Biochemist: A lone cysteine stands out at this site on arsenate reductase from Echinimonadaceae.

The target reads: MSTHHATVYGISNCDTVRKARKWLEKNAIDFNFQDVREQPLAQSQLAEWASQVGWEVLFNKRSTSYRGLSDEQKQNLDEASAVALILEQPTLMKRPVLITGDTIIVGFNDKLYSPLLP

The starting minibinder reads: SNYESAAVVEFARKFLKALRKFGHPKAEEYARKLKERYPGVDYSNVGGVDLDDKEWGNADPDDIWIELQDLAEEVRRQQ

Modelled complex:
């Protein structure tokens, strides 16, 4: 039997991550939380996510960290460079990322998470 | 603490101006959080604060909030 518990990745001080965690608790959905600044992602793990959903889906171009990148870094973004940059500056990844079984959900709102309801 | 460093004060005042100017959906929520977390900051007359619209207009308030918390923590560690 395969058991699919959810893992939520994010930054604990992020309001959207806090809202996602409260939503899961309210709906009695078991999950683990991993703060990616305290327990960093492995490169292979992040690369797999980028391959599955597309690095553009994961990459947070609205972050203040993005504005700090050079023009060359911004113009030369691709999957490999996006993964490397997120590993160095986790705020460059959109939050939260929820993993359950083979499913990856990037971001949070009631509609995105509604398939998790029994 | 009953005061914040000049860097934190400046950032918090810019953030409030940005919330008001750009009308982000979370603007009122973050305005309240700012005043509760940093009550010693003078939030009056933020309309006169110099704000780079390119820098602040598209920024996600969640990310700006995290950056402010990081700045405040770094300042406290240096003291």
């Amino acid at each position: 039997m395969s058991t699919h518990h959810a893992t939520v990745y994010g930054i604990s001080n992020c309001d959207t991550v806090r809202k996602a965690r409260k939503w899961l608790e309210k709906n009695a959905i078991d999950f683990n939380f991993q703060d990616v600044r305290e327990q960093p992602l492995a490169q292979s793990q992040l690369a797999e996510w980028a391959s599955q959903v597309g690095w553009e889906v994961l990459f947070n171009k609205r972050s203040t960290s993005y504005r700090g990148l050079s023009d060359e870094q911004k113009q030369n973004l691709d999957e490999a460079s996006a993964v490397a940059l997120i590993l160095e500056q986790p705020t460059l990844m959109k939050r939260p990322v929820l993993i359950t079984g083979d499913t990856i959900i990037v971001g949070f709102n009631d509609k995105l998470y509604s398939p998790l309801l029994p | 603490s009953n005061y914040e460093s000049a860097a934190v004060v400046e950032f918090a005042r810019k953030f409030l101006k940005a919330l008001r100017k750009f009308g982000h959906p979370k603007a009122e929520e973050y305005a309240r959080k700012l005043k509760e977390r940093y009550p010693g900051v003078d939030y009056s007359n933020v309309g006169g604060v110099d704000l780079d619209d390119k820098e602040w207009g598209n920024a996600d308030p969640d990310d700006i909030w995290i950056e402010l918390q990081d700045l405040a923590e770094e300042v406290r560690r240096q003291q």

Structural biologist: All structures and binding effects here are computed, not measured, and may be mistaken. Each trial edits the best design so far, the parent.

Biochemist: Say we put D63S/D70Q into the binder. Gain, loss or no real change?

Structural biologist: A predicted loss, so the parent stays. Binder helix 4 gives up two negative charges, but neither design docks reliably enough to show why that matters.

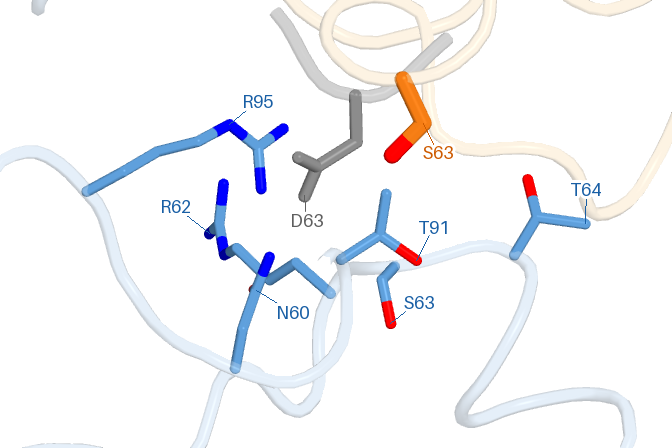
D63S near target Asn60, Ser63 and Arg95, with the old side chain gray, the new one orange and target residues blue. Only one of the repeated predictions is pictured each time, with dashes for its possible hydrogen bonds; the description keeps to bonds found in a majority of the models.

Biochemist: Should N58E/I66Y go into affinity maturation?

Structural biologist: No, it is expected to undermine binding. A binder loop gains an acid and helix 4 a bulky ring, but without a trustworthy pose I can't blame either.

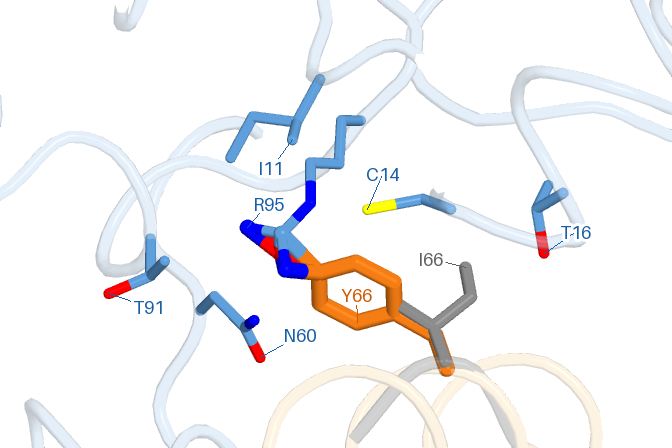
I66Y near target Cys14, Thr16 and Asn60, with the old binder laid onto the new pose.

Biochemist: Does K26Q/D70N gain or lose affinity?

Structural biologist: It loses predicted affinity and is dropped. Neutral amides replace the binder's loop lysine and helix 4 aspartate. The placement remains too uncertain to read contacts.

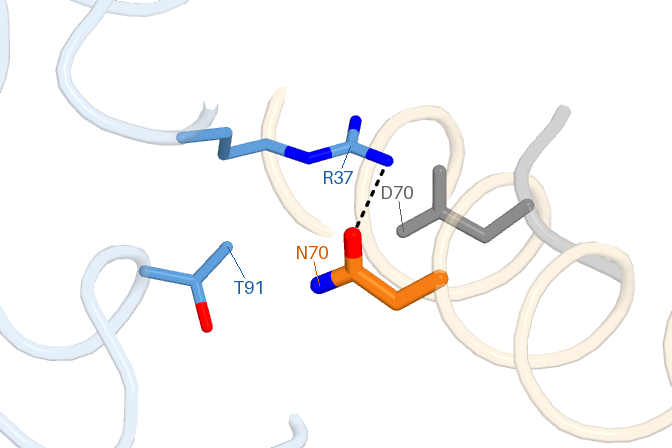
D70N beside target Arg37 and Thr91.

Biochemist: Tell me plainly whether V9A/E67D helps or harms.

Structural biologist: It helps in the model and becomes the parent. A credible pose emerges, with Asp67 in binder helix 4 hydrogen-bonding to and resting against target Thr64. The shorter acid may suit that hydroxyl. Binder Ala9, in helix 1, has no lasting target contact but could contribute indirectly.

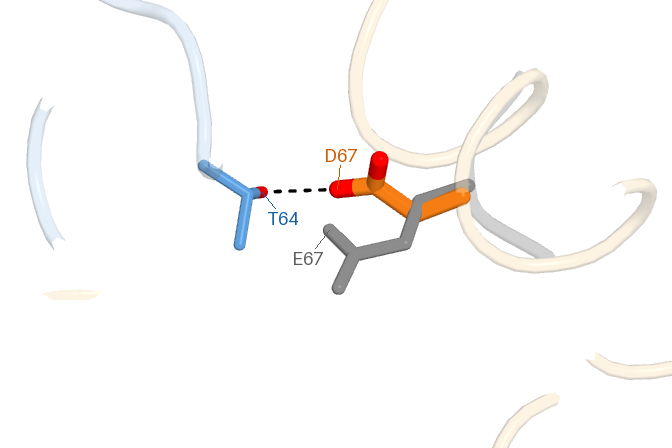
E67D beside target Thr64.

Biochemist: What is the expected outcome of Y38F?

Structural biologist: Likely improved, and it carries forward. This binder loop residue loses its hydroxyl and holds no target contact in either form. Elsewhere, binder Lys33 settles against target Asp15, while binder Asp62 and Gln69 gain hydrogen bonds to the backbones of target Asp15 and Asn13, respectively. I infer an indirect adjustment of the fit.

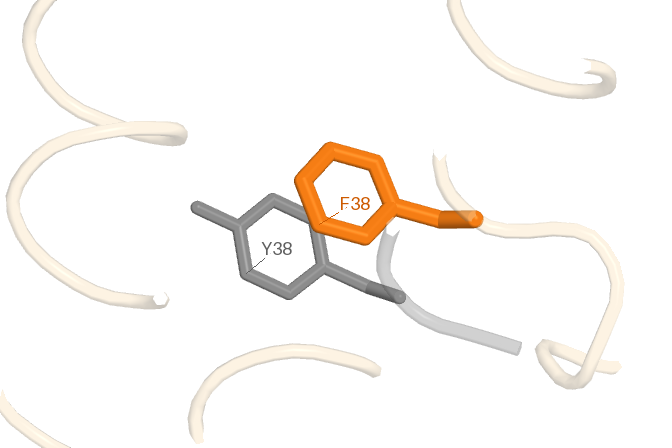
Y38F, with no target residue close enough to draw.

Biochemist: Say we introduce N58D/A59M. Gain or loss?

Structural biologist: A computed loss, so the parent stands. In this binder loop, Asn58 grazes target Arg62, and Ala59 grazes target Arg62, Thr64 and Arg67. Afterwards, Asp58 bonds through its backbone to Arg62, and Met59 lies against Thr64 and Arg67. Those closer contacts don't explain the loss.

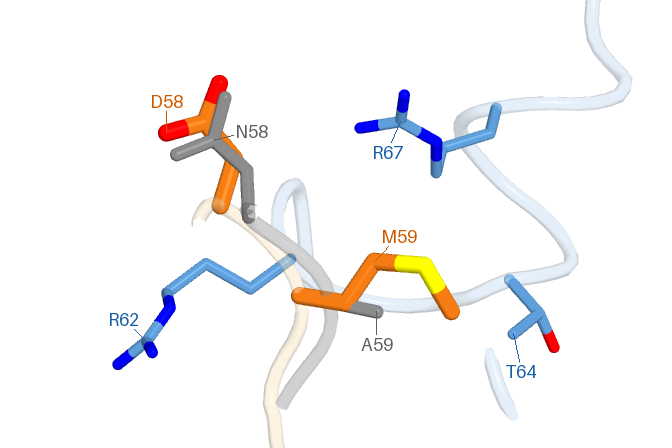
N58D/A59M with target Arg62, Thr64 and Arg67.

Biochemist: Should A18F/A59M go forward?

Structural biologist: Yes, it is predicted to boost binding, and both edits stay. Where alanine only brushes the surface, binder Met59 packs against target Ser63, Thr64 and Arg67. Binder position 18, in helix 1, engages no target residue either way. Methionine's reach plausibly helps, which casts suspicion on N58D in the previous trial, though neither is isolated.

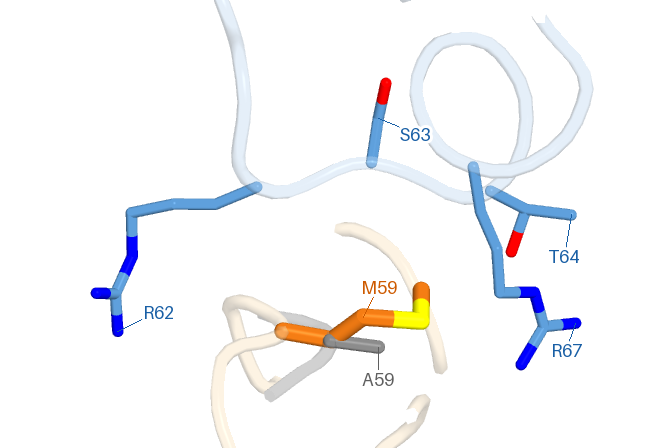
A59M with target Arg62, Ser63, Thr64 and Arg67.

Biochemist: Does E55D/D63K gain or lose affinity?

Structural biologist: It loses a great deal in the prediction and is discarded. The parent's Asp63 hydrogen-bonds to target Asn60, touches Ser63 and forms a salt bridge with Arg95. Its Glu55, in helix 3, skims target Arg67. The variant has no dependable pose, plausibly because lysine brings positive charge toward target Arg95.

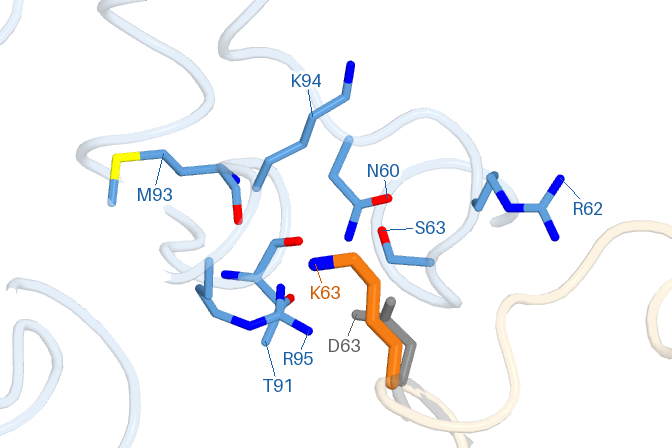
D63K near target Asn60, Ser63 and Arg95, with the variant laid onto the parent's pose.

Biochemist: Does F11L/D50E help or harm?

Structural biologist: It helps computed binding and gives the new parent. Neither binder position, in helix 1 and a loop respectively, keeps a target contact before or after. Binder Tyr30 replaces Lys33 in packing against target Asp15, and binder Met59 leaves target Ser63. The contacts offer no clear cause.

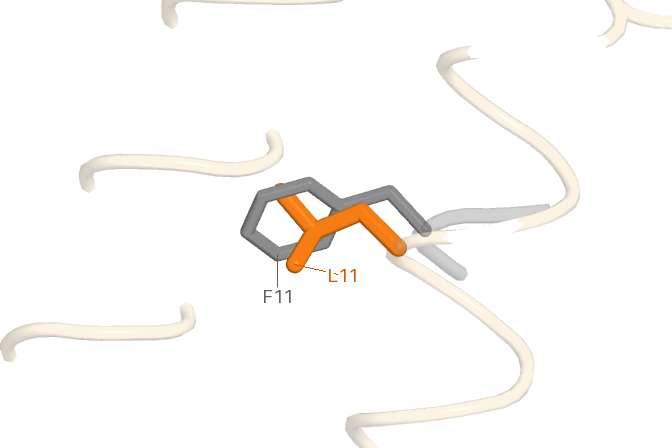
F11L, with no target residue near enough to show.

Biochemist: What do you expect from D63S/D67P?

Structural biologist: Likely severe impairment, so neither is kept. Binder Ser63 still touches target Ser63 and bonds to target Arg62's backbone, but the links to target Asn60 and Arg95 disappear. Binder Pro67 loses target Thr64 and may distort helix 4. A new bridge from binder Asp60 to target Arg95 apparently cannot compensate.

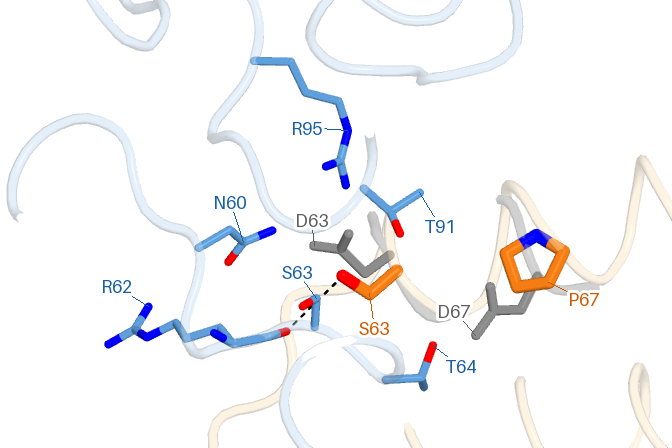
D63S/D67P with target Asn60, Arg62, Ser63, Thr64 and Arg95.

Biochemist: Suppose we make E29Y/D67E. Gain, loss or no real change?

Structural biologist: No real predicted change, and the parent remains. Glu29, in binder helix 2, bridges to target Lys19 but sits near the like-charged target Asp15. Tyrosine packs against both and hydrogen-bonds to Asp15. Binder Glu67 still touches target Thr64 but lacks the hydrogen bond. Gains and losses may cancel.

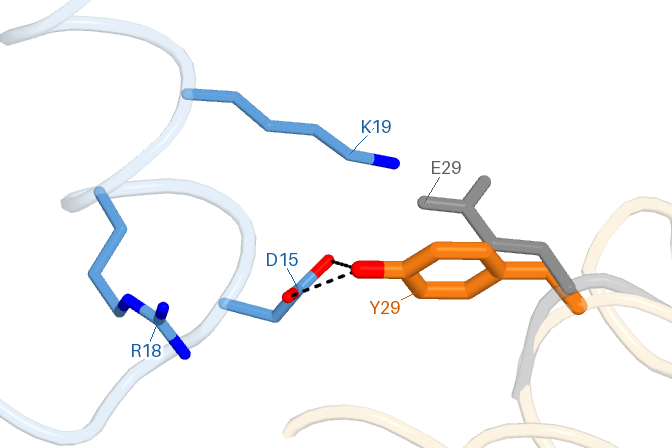
E29Y with target Asp15, Arg18 and Lys19.

Biochemist: Should E29M/W65L go into maturation?

Structural biologist: No, modelled binding falls sharply and the pose becomes uncertain. Methionine cannot keep the salt bridge to target Lys19. Trp65, in binder helix 4, only brushes target Asn13 and Asp15, but its large ring might support the binder's fold. Either edit could be responsible.

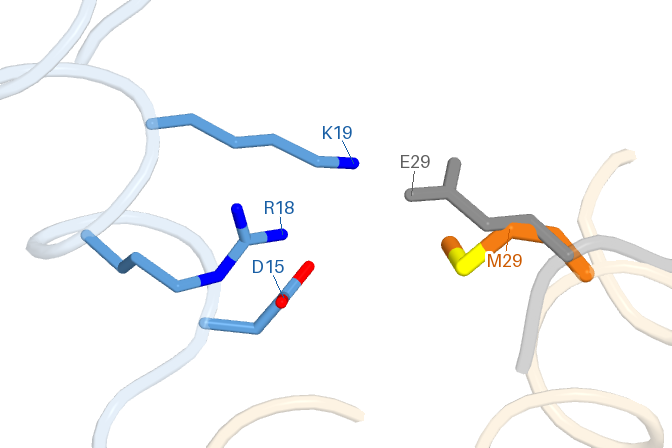
E29M near target Asp15, Arg18 and Lys19, with the variant laid onto the parent's pose.

Biochemist: Does D70S gain or lose affinity?

Structural biologist: It is predicted to lose heavily, so binder Asp70 stays. That aspartate hydrogen-bonds to target Asn13 and pairs with target Arg37, whereas serine scarcely reaches the arginine. Binder Ile66 also loses its packing on Asn13. This single edit suggests that the carboxylate's charge and reach matter.

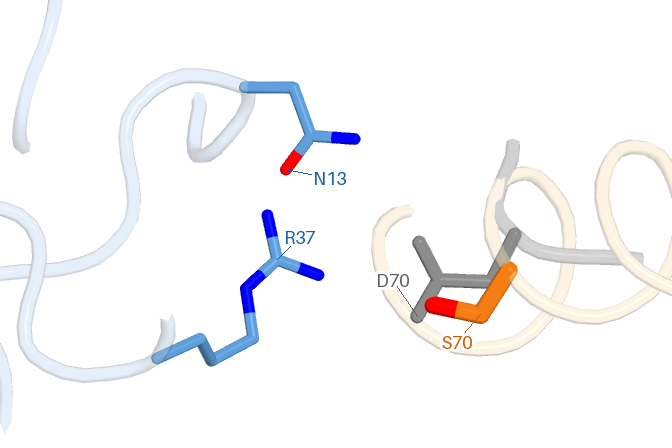
D70S with target Asn13 and Arg37.

Biochemist: Plainly, does L11F/M59A help or harm?

Structural biologist: It harms expected binding, so neither reversal is kept. Binder Ala59 retains the backbone bond to target Arg62 but gives up methionine's packing on target Thr64 and Arg67. That fits a benefit from the longer side chain, although binder position 11, still without target contact, may share the blame.

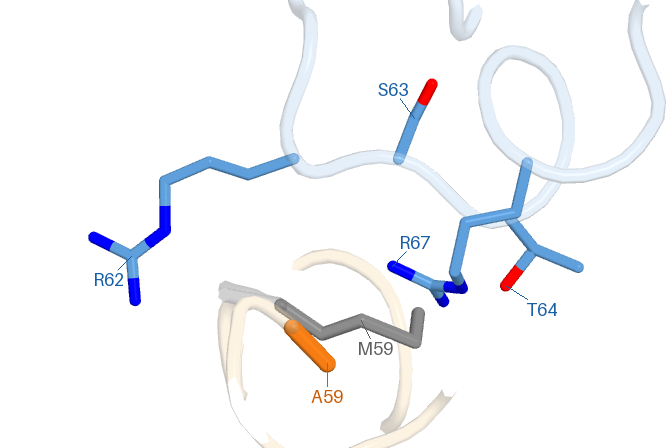
M59A with target Arg62, Thr64 and Arg67.

Biochemist: How should E55D/N58D compare with the parent?

Structural biologist: Predicted binding is far weaker, and the pair is dropped. Binder positions 55 and 58 keep their backbone bonds to target Arg67 and Arg62, respectively. However, the shorter Asp55 no longer lies against Arg67, and binder Tyr30 leaves target Asp15. These modest changes hardly explain so large a fall.

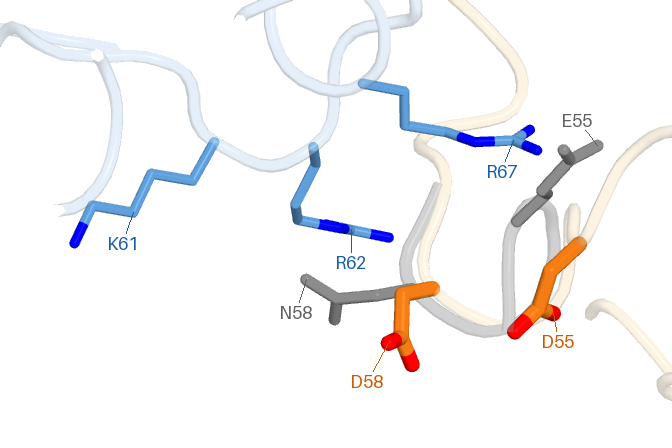
E55D/N58D with target Lys61, Arg62 and Arg67.

Biochemist: Say we try K33S/E55D. Gain or loss?

Structural biologist: A predicted loss, leaving the parent unchanged. Lys33, in binder helix 2, bridges to target Asp15 despite the nearby positive target Arg18, while serine holds no contact. Binder Asp55 packs against target Arg67 and trades its backbone bond for a salt bridge. Losing the lysine may outweigh that, or E55D may itself be costly.

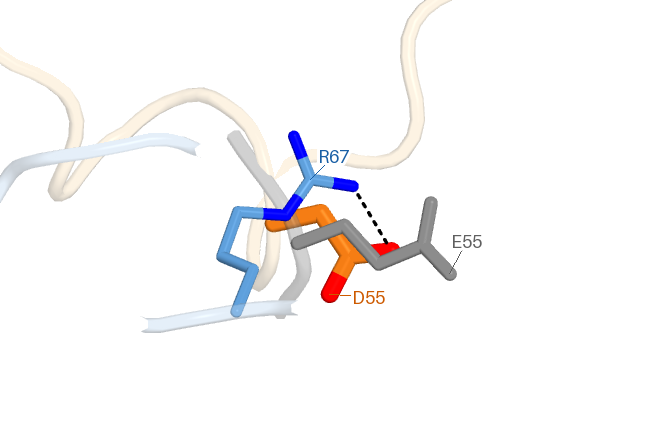
E55D beside target Arg67.

Biochemist: Which design is best overall?

Structural biologist: The one carrying V9A/F11L/A18F/Y38F/D50E/A59M/E67D, with a confidently modelled interface and far better predicted binding than the start.

Its sequence is: SNYESAAVAELARKFLKFLRKFGHPKAEEYARKLKERFPGVDYSNVGGVELDDKEWGNMDPDDIWIDLQDLAEEVRRQQ

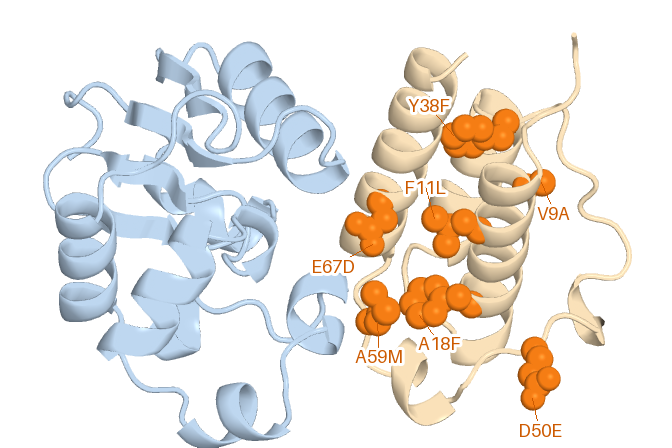
The whole final complex, with the target pale blue, the binder pale orange and side chains that differ from the start as orange spheres.

Biochemist: What does this target want from a binder?

Structural biologist: The predictions favor an acidic face on binder helix 4: Asp70 for target Asn13 and Arg37, Asp63 for target Asn60 and Arg95, and Asp67 for target Thr64, where glutamate may also serve. Binder Asp62 and Ile66 cover target Cys14, and binder Gln69 bonds to target Asn13's backbone.

Alongside, they favor a binder loop whose backbone bonds to target Arg62, with long side chains at binder Met59 and Glu55 lying against target Arg67. Binder Lys33 and Glu29 complement target Asp15 and Lys19, though tyrosine appears tolerable at 29. Edits away from the interface, such as Y38F, can help too.

They argue most directly against serine at binder position 70. From paired edits, and so less certainly, they also disfavor removing the acid at 63, proline at 67, aspartate at 55 or 58, serine at 33, and replacing Glu29 and Trp65 together.